# Tuning a minibinder against a mycobacterial DUF1842 protein

The target, a DUF1842 domain-containing protein from Mycobacterium sp.: MNPETPGLHPHYTLICDDVRLELGNRFSLIGVFQNIVTAQLPISLVKLAAVTYWHGQGTGAAQVRVVSPDRTEVIVISEPTTIDLPAGGFTHNVVLFVNVALQREGTYWVQTLLDSKVVGEVPFSVVLQQPESA

The starting minibinder, 74 residues long: MIKDIEFVGNELKVTFEDDDGKEAEIEFSLAIQDDTVALTLNPFPEELEKNLSGVSVSFAEVAEKALEAAKKNQ

Structure prediction before any mutation:
Amino acid sequence: MNPETPGLHPHYTLICDDVRLELGNRFSLIGVFQNIVTAQLPISLVKLAAVTYWHGQGTGAAQVRVVSPDRTEVIVISEPTTIDLPAGGFTHNVVLFVNVALQREGTYWVQTLLDSKVVGEVPFSVVLQQPESA
Amino acid sequence: MIKDIEFVGNELKVTFEDDDGKEAEIEFSLAIQDDTVALTLNPFPEELEKNLSGVSVSFAEVAEKALEAAKKNQ
């Protein structure tokens, strides 16, 4: 990103299990994580939320997607939504994915798109931990 | 408390009712394919935020209600 160019900037993304809308016009991030340890694969991740803080000025279509470790497969993607900020603007974008299919171990990427271009990404890992024989 | 859910294209209009009987409507962007859901709230504007006093609801609860309503309308 060229810092001298006006625009919309995704400042950070946190990934968590869920988000609650709370009293006093707040929200809570529930179960912030960076690793998933599982006894078996494939699995369907019941819930995956991505909370992105946007800052700047401008208008654009934002999406969030989860891509495979080799970045060749888009596993889930949100509908485009408009971010429209005045000068010095800021806002949060919240996406919840339900039933996200995870096929293999590795580092997955939660990517933030602006007008169909990747403008940020955060990783999480999936680790297969075989239980002892029962 | 979720009082009502209305589907409008790729939007989900959810009416919440707080403990004082005040209502607020929030629009989510929604995609459902089979049991996979993508639910988005964006932007999260201050005007809408101030009217949710007394309401606590998770995005997962909204997604569950949306799936239930979609299946009833088949």
């Amino acid at each position: 990103m060229n810092p001298e160019t006006p625009g919309l900037h995704p400042h950070y993304t946190l990934i968590c299990d869920d988000v609650r809308l709370e009293l006093g016009n707040r929200f809570s991030l529930i179960g912030v994580f960076q690793n998933i340890v599982t006894a078996q694969l494939p699995i369907s991740l019941v819930k995956l939320a991505a909370v992105t803080y946007w800052h700047g000025q401008g208008t654009g279509a934002a999406q969030v997607r989860v891509v495979s470790p080799d970045r060749t497969e888009v596993i889930v993607i949100s509908e485009p939504t408009t971010i429209d900020l005045p000068a010095g603007g800021f806002t949060h974008n919240v996406v919840l994915f339900v039933n996200v299919a995870l096929q293999r171990e590795g580092t997955y990427w939660v990517q933030t798109l602006l007008d169909s271009k990747v403008v940020g990404e955060v990783p999480f890992s999936v680790v297969l931990q075989q239980p002892e024989s029962a | 408390m979720i009082k009502d859910i209305e589907f409008v294209g790729n939007e989900l209009k959810v009416t919440f009712e707080d403990d004082d009987g005040k209502e607020a409507e929030i629009e989510f962007s929604l995609a459902i394919q089979d049991d996979t859901v993508a639910l988005t709230l964006n932007p999260f504007p201050e005007e809408l935020e101030k009217n949710l006093s007394g309401v606590s609801v998770s995005f997962a609860e909204v997604a569950e209600k949306a799936l239930e309503a979609a299946k009833k309308n088949q």

The site offered two strand edges. Binder strand 4 paired its backbone with target V94, L96 and V98, while strand 5 and the start of the binder's helix paired with target L21 and V19. Binder F59 rested among these hydrophobic residues, and around them lay a polar rim that included target D18, R20, E22 and E79.

All structures and binding effects here were computed, and none were measured.

## 1. S29A/A38P/S58D/A63Q

S29A/A38P/S58D/A63Q likely made a far poorer binder than the start. The mutant could not be placed reliably on the target. Binder A38 had sat against target S78 and F97, and proline, lacking a backbone NH, may have distorted strand 4 there. S58D was also suspect, putting an acid where serine had hydrogen-bonded to target D18.

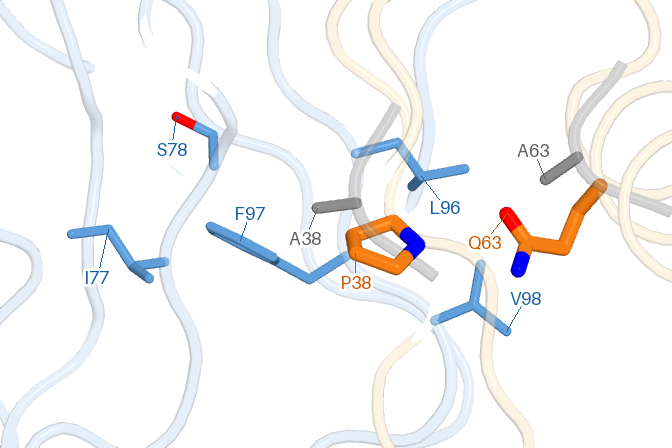
A38P and A63Q laid onto the earlier pose, with old side chains gray, new ones orange, and target residues including S78, F97 and V98 blue. The close-ups each come from a single predicted structure, whose polar contacts are dashed; the text follows the consensus of the predictions, so the two can differ.

## 2. T40S

The predicted grip of the T40S mutant tightened. On strand 4, threonine had touched target T81 and V95, while serine, a methyl group smaller, kept only V95. That loss does not explain the gain, but T40S became the running best.

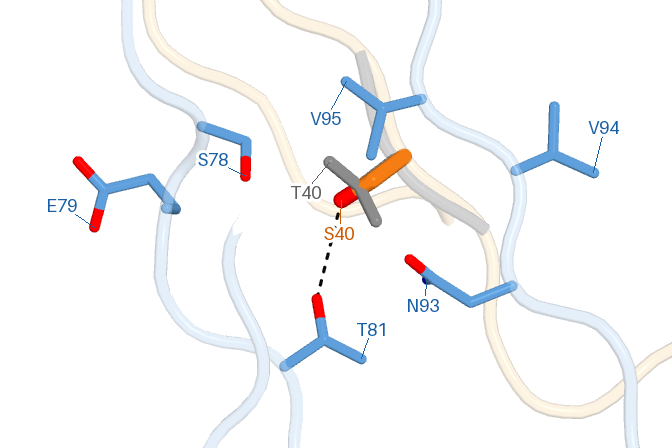
T40S beside target T81, N93 and V95.

## 3. N10K

After N10K, predicted binding was about unchanged. The loop asparagine had only grazed target E79 in the running best, whereas lysine formed a salt bridge with it. Surface charge pairs compete with water, which may be why this one bought so little. The swap was set aside.

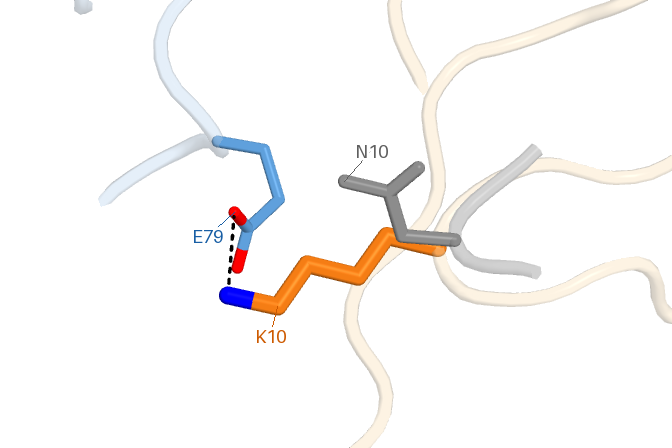
N10K beside target E79.

## 4. A60R

The binder bearing A60R was predicted to engage the target less tightly than the running best. Near the start of the helix, arginine kept alanine's backbone hydrogen bond to target D18 but also reached target K47. Repulsion between the two positive charges was the probable cost.

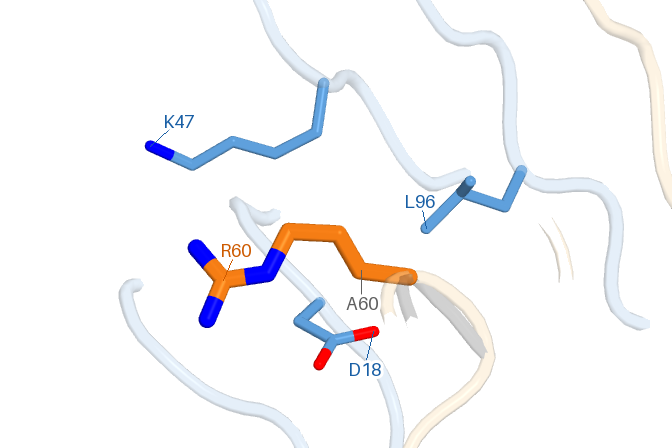
A60R with target D18, K47 and L96.

## 5. A38P/L48I

A38P/L48I likely gave a much weaker binder than the running best. No dependable pose emerged. Binder L48 had leaned on target L21 from a loop, and isoleucine is a fairly mild replacement. Proline in the paired strand seems the likelier cause, though it was never tried alone.

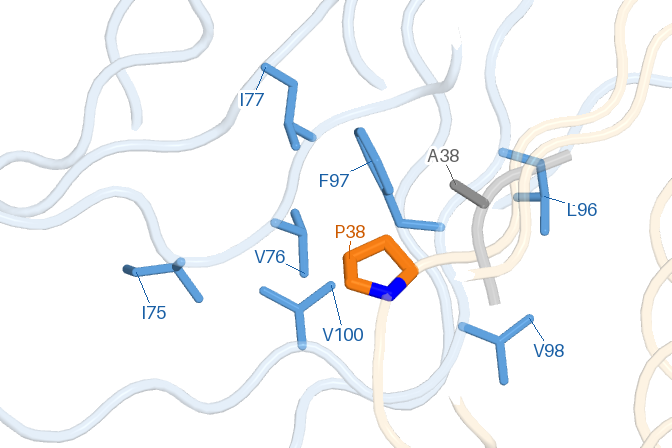
A38P laid onto the earlier pose, near target I77, L96 and F97.

## 6. L39F/F44Y/L52A/F59H

With L39F/F44Y/L52A/F59H, the modelled grip loosened sharply, leaving no trustworthy pose. Binder F59 had nestled against target V19, V94 and L96, a greasy patch that probably suits polar histidine poorly. Extra bulk at binder L39, which paired with target L96, or at F44, which met target L21, N25 and F27, may also have hurt.

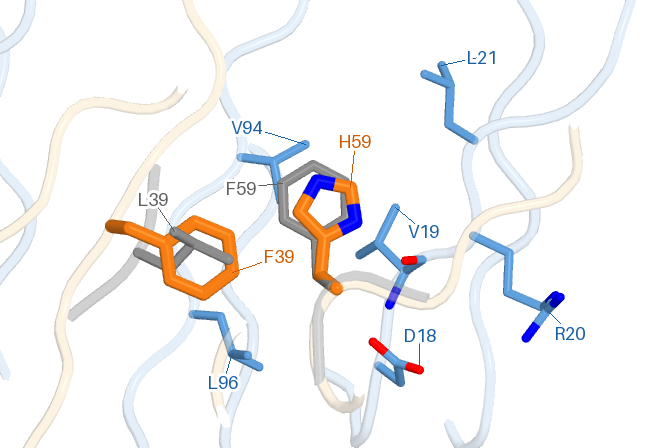
F59H and L39F among target V19, L21, V94 and L96.

## 7. S29Y/D35Y/F59H/A63I

Predicted binding after S29Y/D35Y/F59H/A63I was greatly reduced, and the binder's placement was uncertain. Losing the hydrophobic F59 ring was again a plausible cause. However, binder S29 and A63, which had lightly brushed the target, both grew larger, and the D35 loop beside target N99 changed too.

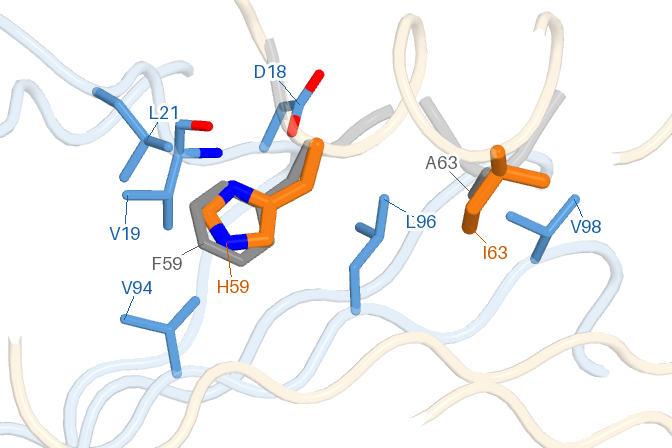
F59H and A63I near target V19, V94, L96 and V98.

## 8. L39Q/L67F

The L39Q/L67F mutant was predicted to hold the target far less tightly than the running best. The binder shifted, and position 39 lost its backbone hydrogen bond to target L96, leaving glutamine skimming target V94 and V95. On the helix, F67 found no lasting contact. Leucine may help seat strand 4 in a way a polar side chain cannot.

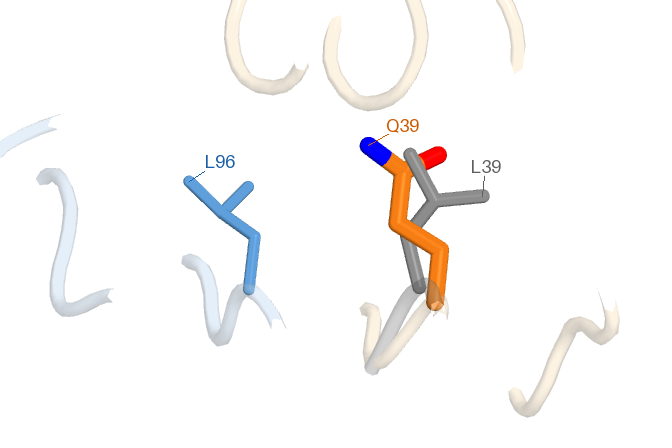
L39Q beside target L96.

## 9. A31R/L39D/L48A/E49I

A31R/L39D/L48A/E49I likely produced a far poorer binder than the running best, with no reliable pose. Aspartate is charged and a poor strand former, so it probably fitted badly opposite target L96. The other swaps altered residues that had touched target E79, L21 and N25, so the blame may be shared.

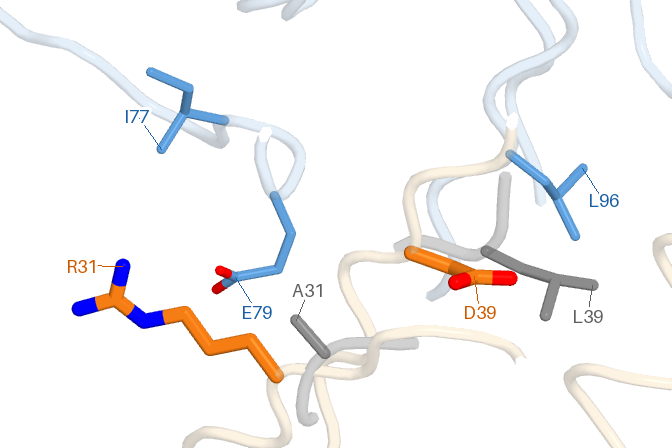
L39D and A31R with target I77, E79 and L96.

## 10. L41Y/V55L

The computed grip of the L41Y/V55L mutant tightened. On strand 4, tyrosine kept the backbone bond to target V94 and added packing against target L21 and F27. On strand 5, valine had hardly reached the target, but leucine lay against L21, E22 and L23 and paired with the L23 backbone.

The larger side chains seem to have covered this hydrophobic surface better, though their shares cannot be separated. Nearby, binder P43 took over from F44 against target N25 and F27, and binder I26 reached target L21. Both swaps joined T40S in the running best.

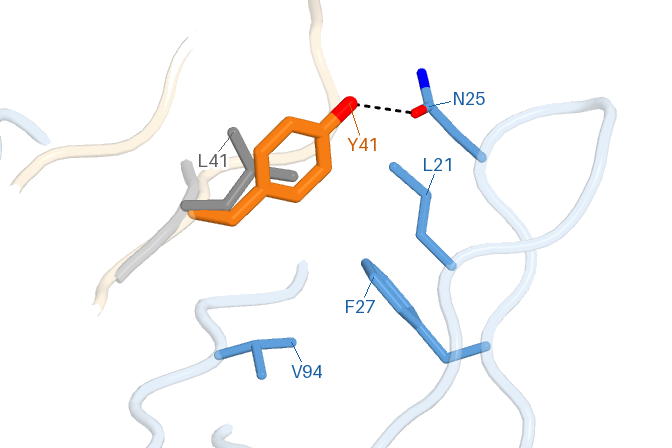
L41Y among target L21, N25, F27 and V94.

## 11. G54Y/L55E

After G54Y/L55E, predicted binding fell. The loop tyrosine gained contact with target L23, but glutamate gave up leucine's packing and its backbone bond to that residue. A carboxylate is probably a poor partner for target L21 and L23, and the added ring did not make up for it.

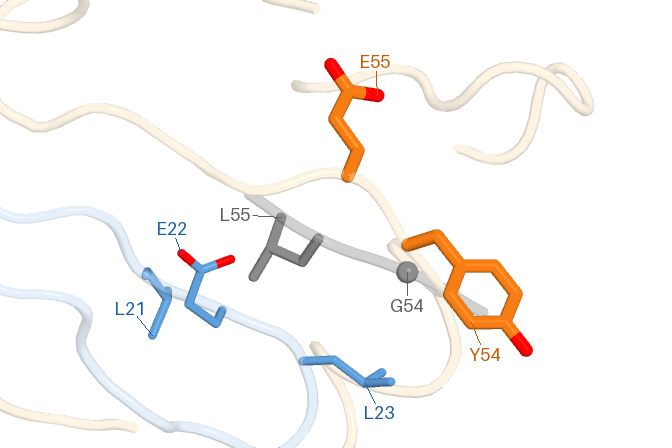
L55E and G54Y along target L21, E22 and L23.

## 12. I26T/N42Q/P43T/L52M

The binder carrying I26T/N42Q/P43T/L52M was expected to bind less tightly than the running best. Binder T26 lost touch with target L21, and Q42 traded a hydrogen bond to target N93 for contact with T91. Binder T43 gained backbone bonds to target T91 and H92 but lost proline's packing on N25 and H92. With binder L55 also slipping off target E22 and L23, lost packing may have outweighed the new bonds.

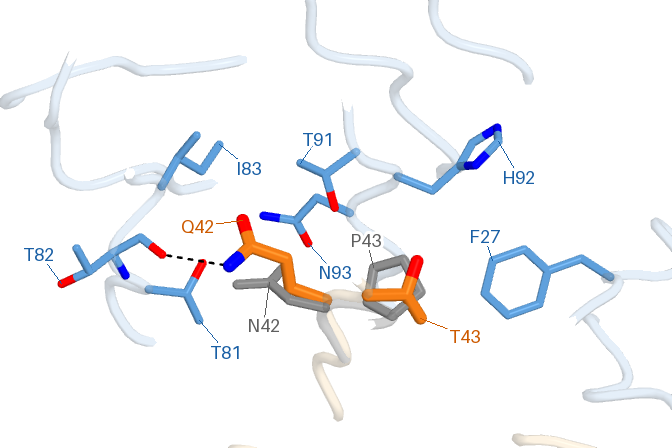
P43T and N42Q near target F27, T91, H92 and N93.

## 13. E46N

E46N likely made a poorer binder than the running best. Neither side chain at this loop position touched the target consistently. Elsewhere, binder N42 gained packing on target N93 and binder L55 lost it on target E22, but the contacts offer no clear explanation.

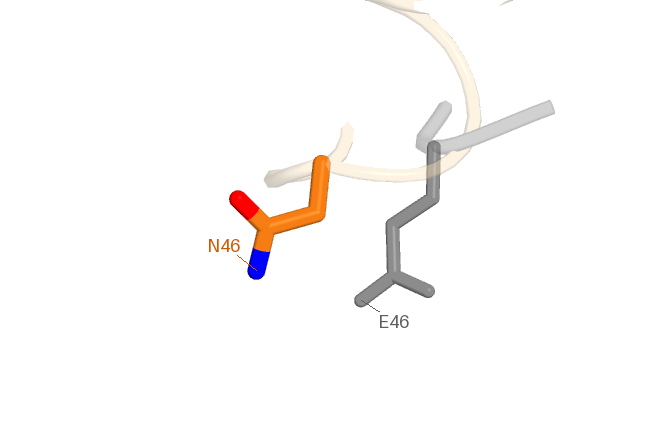
E46N with the old binder laid onto the new pose and no target residue close enough to draw.

## 14. S29D/A38G

The predicted grip of the S29D/A38G mutant loosened. On strand 3, aspartate turned a glancing contact with target T81 into a hydrogen bond. Glycine, however, lost alanine's packing against target S78 and F97, and binder I26 and L55 both lost theirs against target L21. The missing methyl group and a floppier strand 4 could account for the decline.

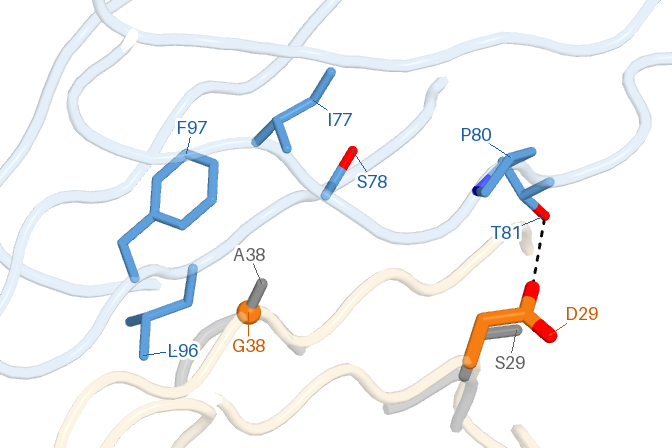
A38G and S29D with target S78, T81 and F97.

## 15. D35L/E49S/V57K

Computed binding after D35L/E49S/V57K dropped steeply, and no convincing pose remained. Binder V57 had paired its backbone with target L21, so lysine may have brought charge too near a hydrophobic patch. The loop swaps, beside target N99 and G24, cannot be ruled out.

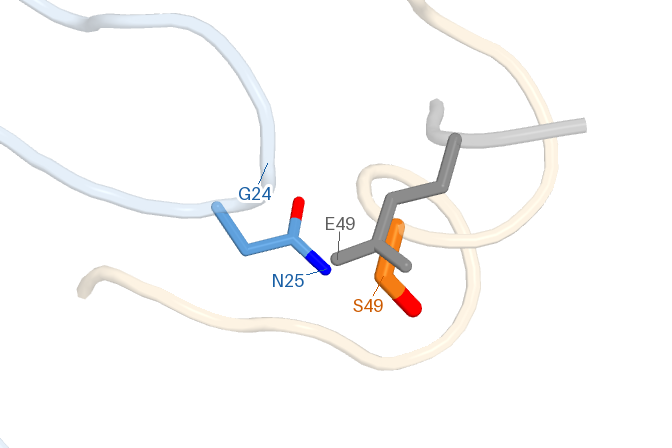
E49S near target G24 and N25.

## 16. S40H/S58D

The binder bearing S40H/S58D was predicted to engage the target far less tightly than the running best. Where S40 had made only faint contact, histidine hydrogen-bonded to target T81 and N93 and touched V95. On strand 5, though, S58D replaced a hydrogen bond to target D18 with two negative charges side by side. That repulsion is the simplest explanation, although histidine's bulk may have contributed to packing lost at target L21 and N25.

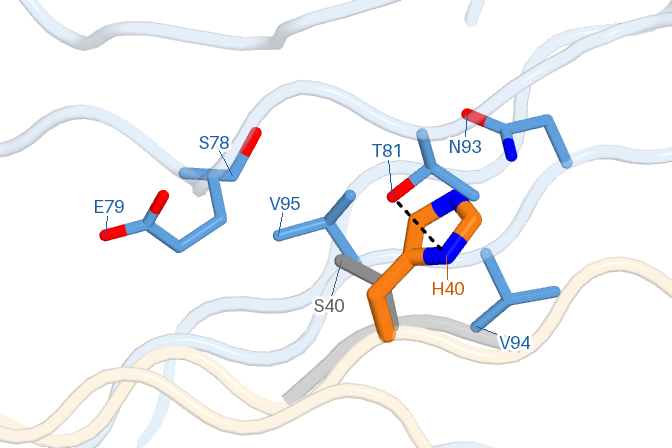
S40H beside target T81, N93 and V95.

## 17. N10K/S29P/E46N/G54S

N10K/S29P/E46N/G54S likely made a better binder than the running best. Binder K10 again formed a salt bridge with target E79, while P29, N46 and S54 only brushed the target. On earlier designs, N10K alone had been neutral and E46N alone unfavorable, so the gain may reflect the other swaps or the combination. The contacts do not settle it. All four were carried forward.

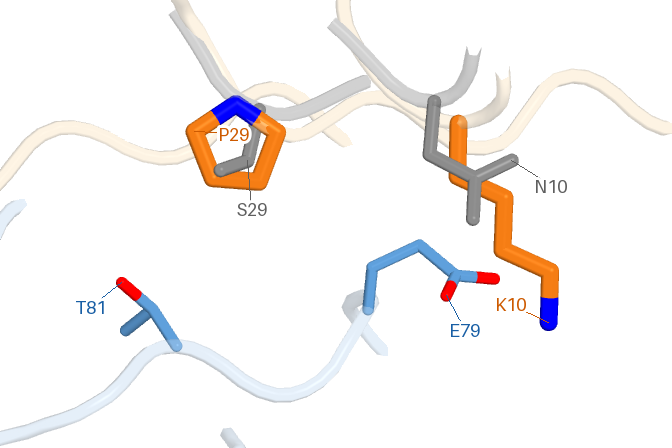
N10K and S29P with target E79 and T81.

## 18. K10Q/L39E/E49L/L55V

With K10Q/L39E/E49L/L55V, the modelled grip loosened drastically, and the mutant could not be positioned with confidence. Glutamine removed the charge that paired with target E79, glutamate put an acid opposite target L96, and valine shortened the side chain covering target L21 and L23. Any could have hurt, but the result matched every other mutant that replaced binder L39.

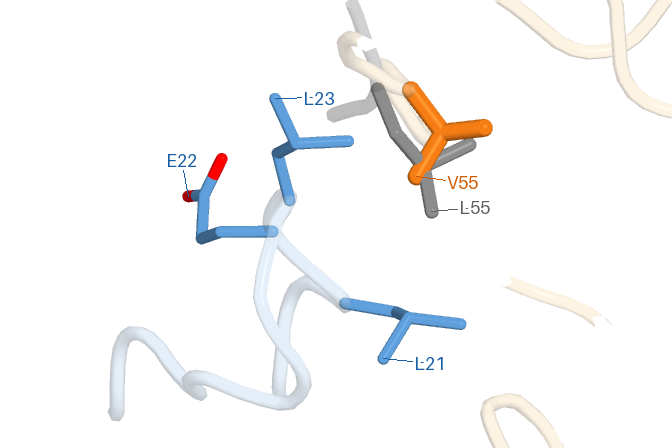
L55V laid onto the earlier pose, beside target L21, E22 and L23.

## 19. A31K/E49L/E64F

Predicted binding after A31K/E49L/E64F improved. On the helix, glutamate had scarcely reached target V46, whereas phenylalanine settled against both V46 and V98. Binder K31 touched target E79 as alanine had, and L49 exchanged contact with target G24 for a light touch on N25. The added hydrophobic coverage is the most plausible source of the gain, though E64F was not tried alone. All three swaps were kept.

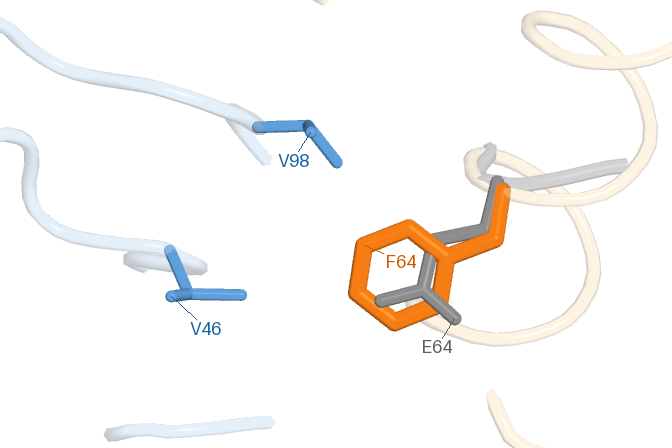
E64F against target V46 and V98.

## What this target wants

The overall best design carried N10K/S29P/A31K/T40S/L41Y/E46N/E49L/G54S/V55L/E64F. It was predicted to bind far better than the start, with a confidently modelled interface.

Its sequence: MIKDIEFVGKELKVTFEDDDGKEAEIEFPLKIQDDTVALSYNPFPNELLKNLSSLSVSFAEVAFKALEAAKKNQ

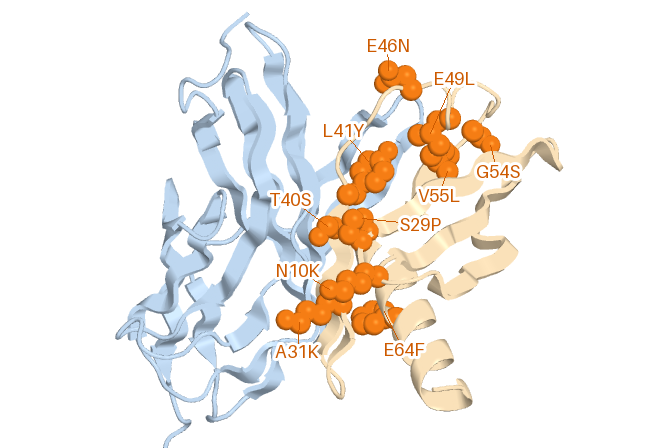
The final complex, with the target pale blue, the binder pale orange, and side chains that differ from the start as orange spheres.

The predictions favor a binder that pairs with both strand edges: positions 37, 39 and 41 with target V98, L96 and V94, and positions 55, 57 and 59 with target L23, L21 and V19. On that frame, they favor large hydrophobic or aromatic side chains, with binder Y41, L55 and F59 gathered around target L21, and binder F64 covering target V46 and V98. Binder L39, P43 and V57 look worth keeping, although they were replaced only alongside other swaps.

Elsewhere, small side chains fared best: alanine at binder 38 against target F97, serine at 40, and serine at 58 to hydrogen-bond with target D18. Lysine at binder 10 can pair with target E79, but brought no predicted gain alone.

The predictions argue against proline or glycine at binder 38, polar or charged residues at 39, 55, 57 and 59, an acid facing target D18, and a positive charge facing target K47.